# A nanobody against a Sphingomonadales acyl carrier protein

The starting design was a 125-residue nanobody set against a largely helical face of an acyl carrier protein from Sphingomonadales. All structures and outcomes here are predictions from a computational model, with nothing measured.

Target sequence: MPVVTIEQLGEIVRDVFDDEVAEITEETTARDVEGWDSLNHIRFMVTVEQRFNVRFTSREVESLHNVGDLLKALNSKSPS

Starting nanobody: QVQLVESGGGSVQAGGSLRLSCAASGSISDNFIWGWFRQAPGKEREGVAALHDGRGLYYYANSVKGRFTVSLDNAKNTVYLQMNSLKPEDTALYYCAAQRIRRTGSTVTPLEVYWGQGTQVTVSA

Here is the predicted structure of the unmutated complex.
């Protein structure tokens, strides 16, 4: 699997949360994104798992505090 | 097509416990994201806990982590919220929600969202 990029994650964020103007950086948190609620949080994670063919435990998800953490976790699961 | 009915609310002293139930009826599939929300008077509604029944993914608001547990009984189509170590600030009207999703290729599409009418939880000091 190729290296996951912040641009790819940004596309998913904009799609899941319908926030077409959101600029996503590694420091972006759930509070920075309009429409990020509990249901959409779960749908976002399911979408990420399906898009990149990876699996997260709830423990792993709890350790992710921003997009940068997610990006690092995705790339650690995806040896190139 | 799906109806959600909450129960189990009531009054309890701080430190106590309550278990909320949300029974779903109608055409139920296994591709739902379930959630509990609450709204205190004068405040905006907030998500408290959520889960996906097929993936075992959970969400808890920071204010309730370690105290609340969400679970699903698929045989009864019922979602529970176990609330322990209750505090006065947990006083609110609690709502159950269910969002149907469809997975197609690499896309997860949101479909209908169903809401219950709510159950009151009151925690006295």
């Amino acid at each position: 699997m190729p290296v996951v990029t912040i641009e790819q994650l940004g596309e998913i964020v904009r799609d899941v949360f319908d926030d077409e103007v959101a600029e996503i950086t590694e420091e972006t948190t759930a509070r920075d994104v309009e429409g990020w609620d509990s249901l959409n949080h779960i749908r976002f994670m399911v979408t990420v798992e399906q898009r990149f063919n990876v699996r997260f435990t709830s423990r792993e998800v709890e350790s992710l505090h921003n997009v940068g953490d997610l990006l690092k976790a995705l790339n650690s699961k995806s040896p190139s | 097509q799906v109806q959600l009915v909450e129960s189990g609310g009531g009054s309890v002293q701080a430190g106590g416990s309550l278990r909320l139930s949300c029974a779903a009826s109608g055409s139920i599939s296994d591709n739902f994201i379930w959630g509990w929300f609450r709204q205190a008077p004068g405040k905006e509604r907030e998500g408290v806990a959520a889960l996906h029944d097929g993936r075992g993914l959970y969400y808890y608001a920071n204010s309730v982590k370690g105290r609340f547990t969400v679970s699903l009984d698929n045989a009864k189509n019922t979602v529970y919220l176990q609330m322990n170590s209750l505090k006065p600030e947990d006083t609110a009207l609690y709502y159950c929600a269910a969002q149907r999703i469809r997975r197609t290729g690499s896309t997860v599409t949101p479909l209908e969202v169903y809401w219950g009418q709510g159950t009151q939880v009151t925690v006295s000091a």

Numbering runs sequentially along each chain, without an antibody scheme. The nanobody's Ile33, Phe37, His52 and Tyr59 covered a hydrophobic strip formed by target Leu39, Ile42 and Val46. In CDR2, binder Arg55 made a salt bridge with target Glu49, while CDR3 lay across target Arg43, Thr47, Gln50 and Arg51.

Each step changed the reference, meaning the best design so far, and was compared with it.

## Around target Leu39 and the edges of the loops

Step 1 combined G35P in CDR1 with L57S in CDR2. Binder Gly35 had grazed target Leu39, and Leu57 had lain loosely over a patch including target Ile42, Met45, Val46 and Val61. The variant came out behind in the prediction, with no reliable pose. Proline may have strained the backbone, or serine may have covered the greasy patch poorly.

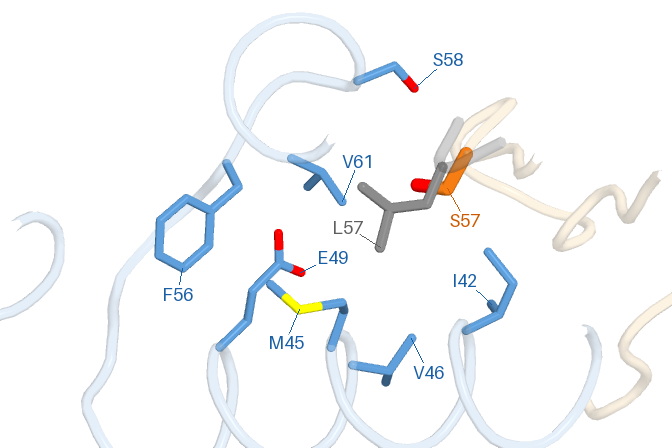
L57S is laid onto the earlier pose near target Ile42, Met45, Val46 and Val61, with the old side chain gray, the new one orange and target residues blue. Throughout, dashed lines are the polar contacts of just the one model drawn; the text goes by what most predictions agree on, which may be fewer bonds.

Step 2 made G35S and, in CDR3, Q99E. Both original residues had been just within reach of target Leu39, with Gln99 also near Asn40 and Arg43. This design was less likely to bind, by the model, and its placement was uncertain. A charge beside a leucine could be costly, as could crowding at position 35.

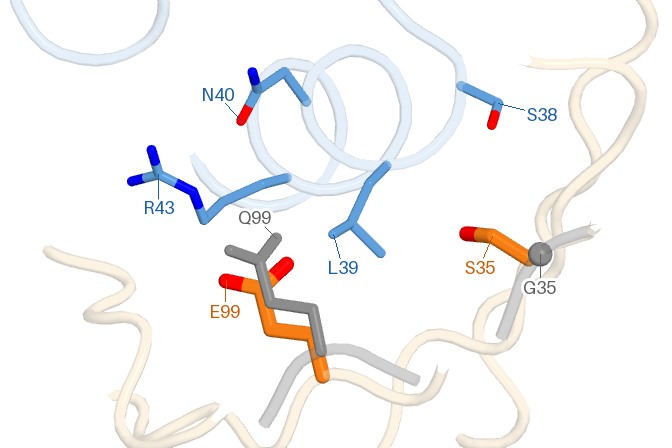
Q99E and G35S are shown with target Ser38, Leu39, Asn40 and Arg43.

Step 3 introduced G56H, I101W and T107Y. Binder Gly56 had hydrogen-bonded through its backbone to target Ser58, while Ile101 and Thr107 had skimmed target Arg43 and Gln50, respectively. Predicted binding was worse, and no dependable pose emerged. Three new aromatic side chains may have been too much bulk.

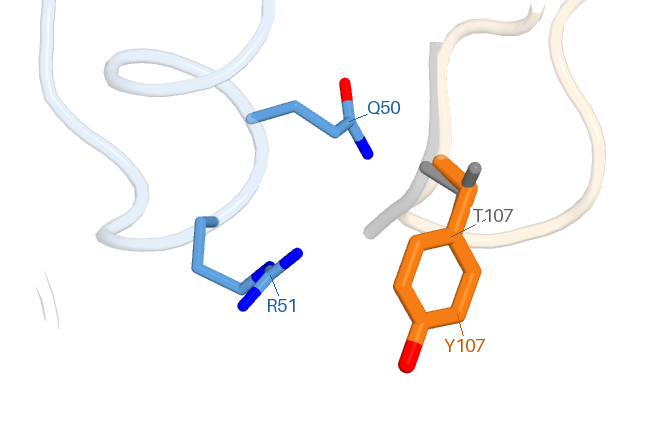
T107Y is shown with target Gln50 and Arg51.

Step 4 brought G35K, R103K and V108I. Binder Gly35 had bordered target Leu39, Arg103 had rested on target Gln50, and Val108 had nestled among target Arg43, Val46, Thr47 and Gln50. The model put the variant behind and could not place it with confidence. Every replacement of Gly35 had now accompanied that result, suggesting little room there, although none was tested alone.

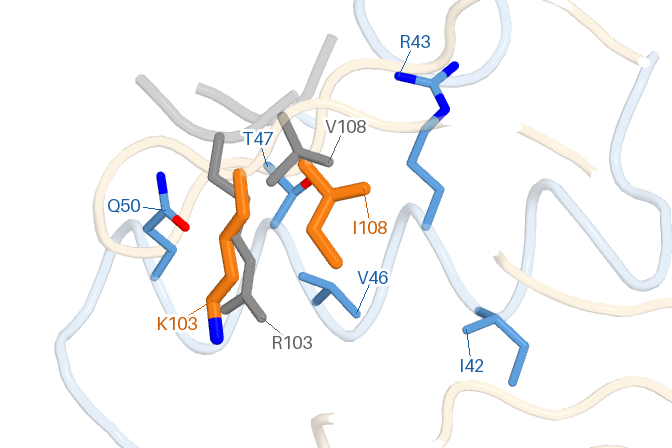
V108I and R103K are laid onto the earlier pose beside target Ile42, Arg43, Val46, Thr47 and Gln50.

## The loops near target Gln50 and Ser58

Step 5 was G105M alone, at a glycine whose backbone had hydrogen-bonded to target Gln50. The prediction was essentially unchanged. Methionine only brushed Gln50, and binder Thr104 took over the backbone bond. Binder Arg103 and Ser106 lost their packing on target Gln50 and Arg51, so the loop seemed able to rearrange at little net cost.

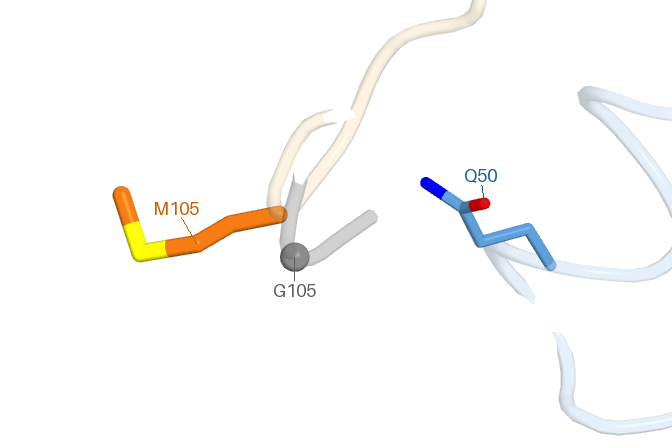
G105M is shown with target Gln50.

Step 6 made G56A, at the CDR2 glycine bonded to target Ser58. The variant came out ahead in the prediction and became the reference. Alanine lacked that hydrogen bond and only lightly met target Phe56, Thr57 and Ser58. However, binder Leu57 now packed against target Val46 and Glu49, and binder Tyr58 against Ser58. The added methyl probably steered the loop into a shape that seated its neighbors better.

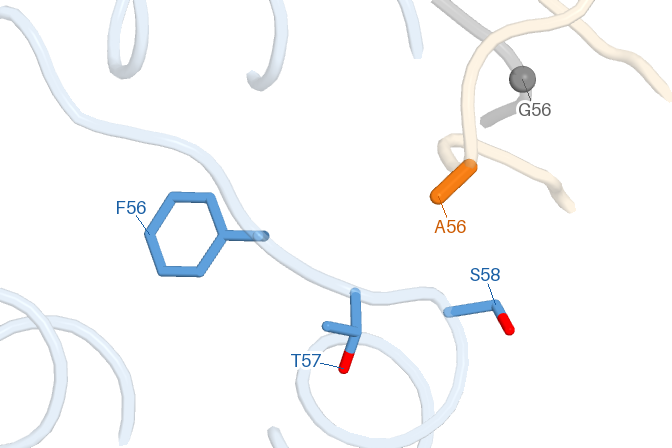
G56A is shown with target Phe56, Thr57 and Ser58.

Step 7 paired R103T with P110E. In the reference, binder Arg103 had both packed against and hydrogen-bonded to target Gln50, and Pro110 had leaned on target Arg43. The two designs came out about level in the prediction. Thr103 kept only the packing, while Glu110 added a salt bridge to Arg43. Binder Arg55 and Leu57 gained contacts, but His52 left target Ile42. Gains and losses may have cancelled, and the pair was not kept.

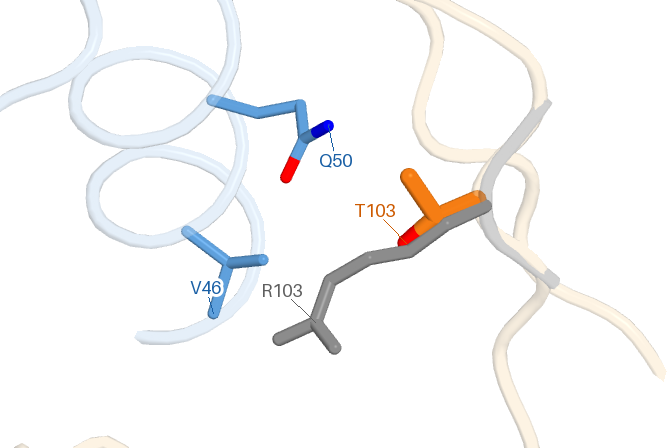
R103T is shown with target Val46 and Gln50.

Step 8 joined H52F to R103M. Binder His52 had covered target Ile42 and Val46, and Arg103 still held target Gln50. This variant was predicted to bind better, and both changes were carried forward. Phe52 lay against Val46, and Met103 against Gln50 without the hydrogen bond. Binder Val108 gained packing on Gln50 and lost its hold on target Arg43. Less polar side chains plausibly suited the valine and the glutamine's carbon stem, but neither change could be credited separately.

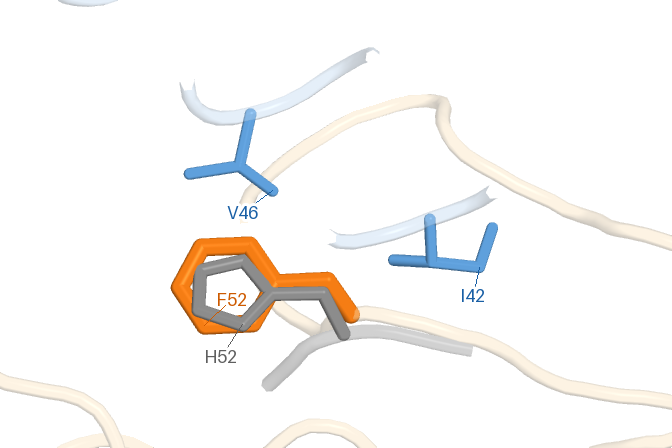
H52F is shown with target Ile42 and Val46.

## Target Leu39, Arg43 and the CDR2 edge

Step 9 tried V113L, where the binder's valine had only just reached target Leu39. By the model, binding was about as likely as before. Leucine made the same faint contact, apparently too peripheral to matter, and the reference stood.

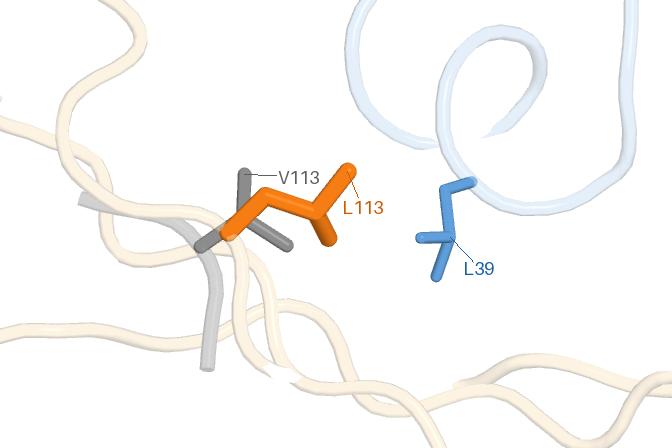
V113L is shown with target Leu39.

Step 10 combined Y58T and P110K. Binder Tyr58 by now only grazed target Ile42 and Val61, while Pro110 sat against target Arg43. The pair came out ahead in the prediction and entered the reference.

Thr58 hydrogen-bonded to target Ser58 through both backbone and side chain. Lys110 kept the packing on Arg43 and, despite that nearby positive charge, formed a salt bridge with target Asp18. Binder Ala50 and Leu57 closed onto target Ile42, and binder Arg55 bonded to the backbone of target Phe56. Either new polar anchor could have helped seat CDR2.

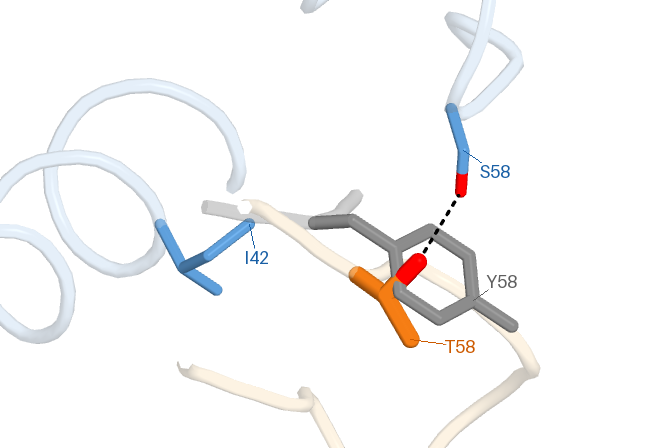
Y58T is shown with target Ile42 and Ser58.

Step 11 made R55K and G105F. Binder Arg55 had bridged to target Glu49, bonded to the target Phe56 backbone and packed against the target's own Arg55. Gly105 had made its backbone bond to target Gln50. The variant was predicted to bind far worse.

The pose shifted, leaving Lys55 against target Val46 and Phe105 hardly meeting Gln50. Binder Ala50 and Leu57 came off target Ile42, and Tyr59 off target Val61. Since position 105 had tolerated methionine, losing arginine's branched hydrogen-bonding group was the likelier cause, though the phenyl ring may have contributed.

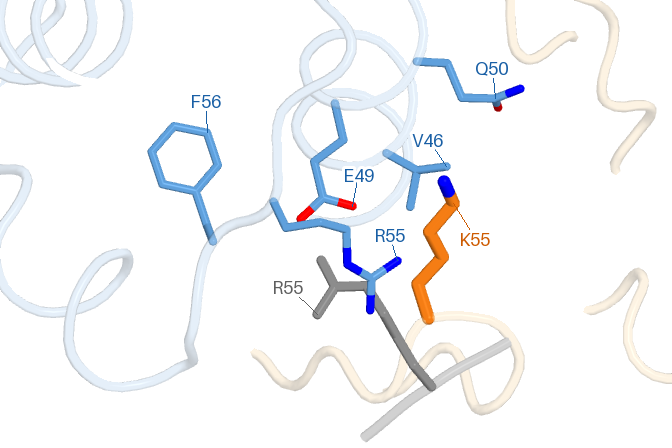
R55K is shown with target Val46, Glu49, Gln50, Arg55 and Phe56.

Step 12 added S29N along with two reversions, F52H and K110P. Binder Ser29 had no consistent partner, Phe52 had covered target Val46, and Lys110 had engaged target Asp18 and Arg43. The model rated this design less likely to bind. Asn29 stayed clear of the target and His52 still met Val46, but Pro110 kept only Arg43. Binder Arg55 traded its bond to target Phe56 for one to Gln50, and Ala50 and Leu57 left target Ile42. The missing salt bridge may have loosened the fit.

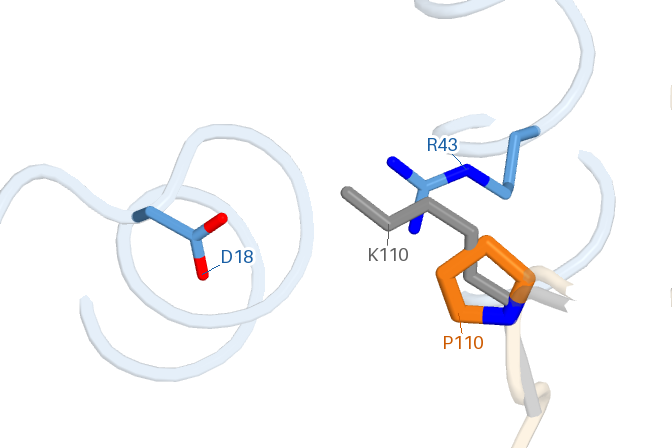
K110P is shown with target Asp18 and Arg43.

Step 13 combined Q99L, S106T and K110P. Binder Gln99 had packed against target Leu39, Ser106 had skirted target Gln50 and Arg51, and Lys110 had bridged to target Asp18. The variant fell behind in the prediction. Leu99 made only slight contact, although Thr106 reached target Arg51 and binder Val108 regained Arg43. The Asp18 bridge vanished with the same CDR2 contacts as in step 12, which pointed to Lys110 supporting the wider interface without proving it.

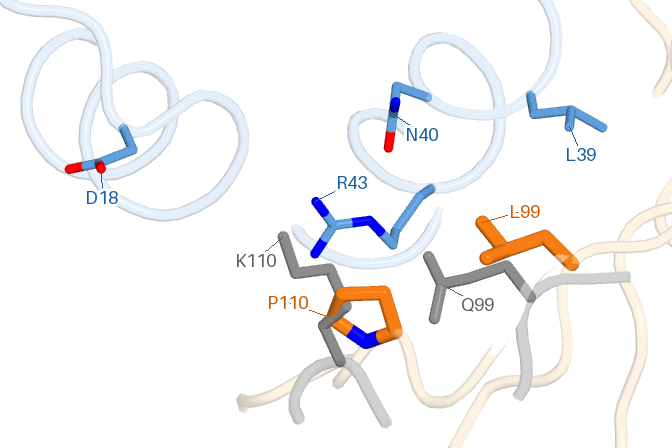
K110P and Q99L are shown with target Asp18, Leu39, Asn40 and Arg43.

## CDR1 and the contact with target Ser58

Step 14 made I28V and T58I. Binder Ile28 had no lasting contact, whereas Thr58 had bonded to target Ser58 by backbone and side chain. The design was predicted to bind worse. Val28 remained away from the target, and Ile58 kept only the backbone bond. Binder Arg55, Leu57 and Tyr59 lost contacts with target Phe56, Ile42 and Val61, respectively. Removal of the threonine hydroxyl was the most plausible cause.

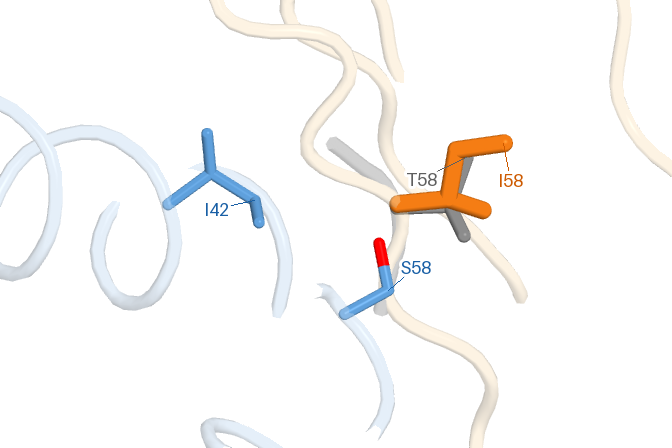
T58I is shown with target Ile42 and Ser58.

Step 15 brought S29N, I33V and V113L together. Binder Ile33 had packed against target Leu39, Ile42 and Arg43, while Ser29 and Val113 had no steady partners. The variant was more likely to bind, by the model, and became the reference. Val33 kept the same partners, Asn29 and Leu113 found none, and binder Leu57 gained target Thr57. The smaller valine might have fitted more easily, but the contacts did not clearly explain the gain.

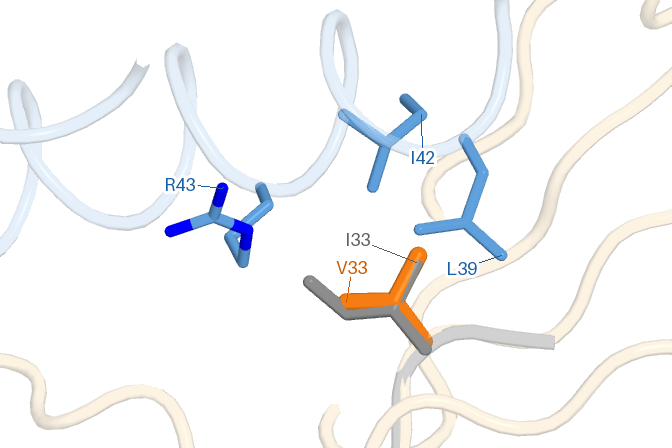
I33V is shown with target Leu39, Ile42 and Arg43.

Step 16 made T58L, I101T and T107Y. Binder Thr58 had gripped target Ser58, Ile101 had rested on target Arg43, and Thr107 had lightly touched target Gln50. This design came out far behind in the prediction. Leu58 retained only the backbone bond, Thr101 made glancing contacts, and Tyr107 had no stable partner. Binder Leu57 lost target Ser58, and Tyr59 lost target Val61 and Glu62. Weakening CDR2 and CDR3 at once may explain the size of the drop.

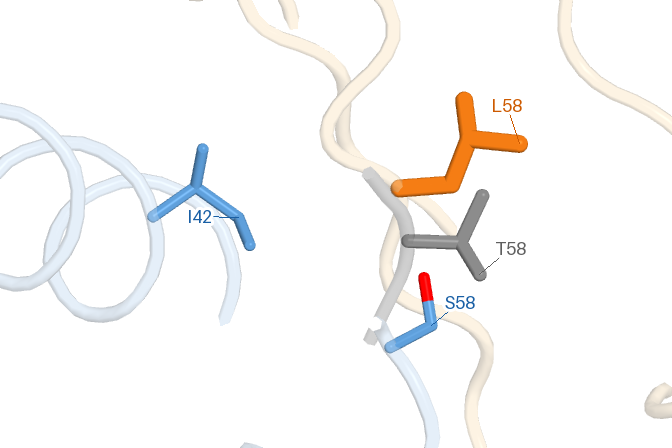
T58L is shown with target Ile42 and Ser58.

## The design and its interface

The best design was that of step 15, carrying S29N, I33V, H52F, G56A, Y58T, R103M, P110K and V113L. It was predicted to bind far better than the start, with a confidently modelled interface.

Final nanobody: QVQLVESGGGSVQAGGSLRLSCAASGSINDNFVWGWFRQAPGKEREGVAALFDGRALTYYANSVKGRFTVSLDNAKNTVYLQMNSLKPEDTALYYCAAQRIRMTGSTVTKLELYWGQGTQVTVSA

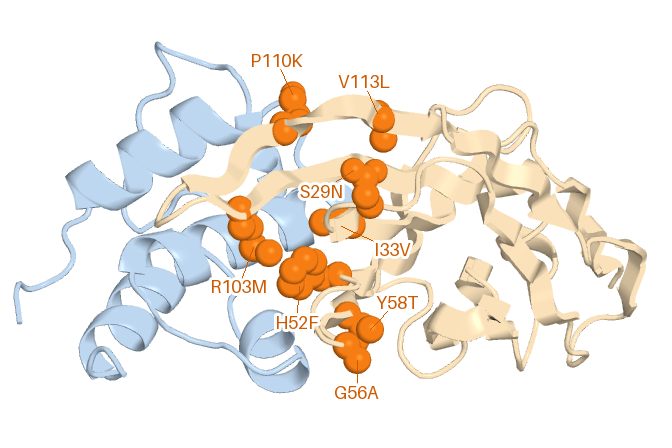
The whole final complex shows the target in pale blue, the binder in pale orange and side chains that differ from the start as orange spheres.

The predictions favored hydrophobic cover for target Leu39, Ile42 and Val46, supplied by binder Val33, Phe37, Ala50, Phe52, Leu57 and Tyr59. Nonpolar Ile101, Met103 and Val108 extended that cover over target Arg43, Thr47 and Gln50. Around it, the favored design had polar anchors: arginine at 55 for target Glu49 and the Phe56 backbone, threonine at 58 for target Ser58, and lysine at 110 for target Asp18. Framework Tyr60 and Lys65 held target Glu62.

Alanine at 56 was the only improvement isolated as a single change. Less certainly, because they came in combinations, the predictions argued against replacing Gly35 or Gln99, lysine at 55, purely hydrocarbon side chains at 58, a return to proline at 110, and tyrosine at 107.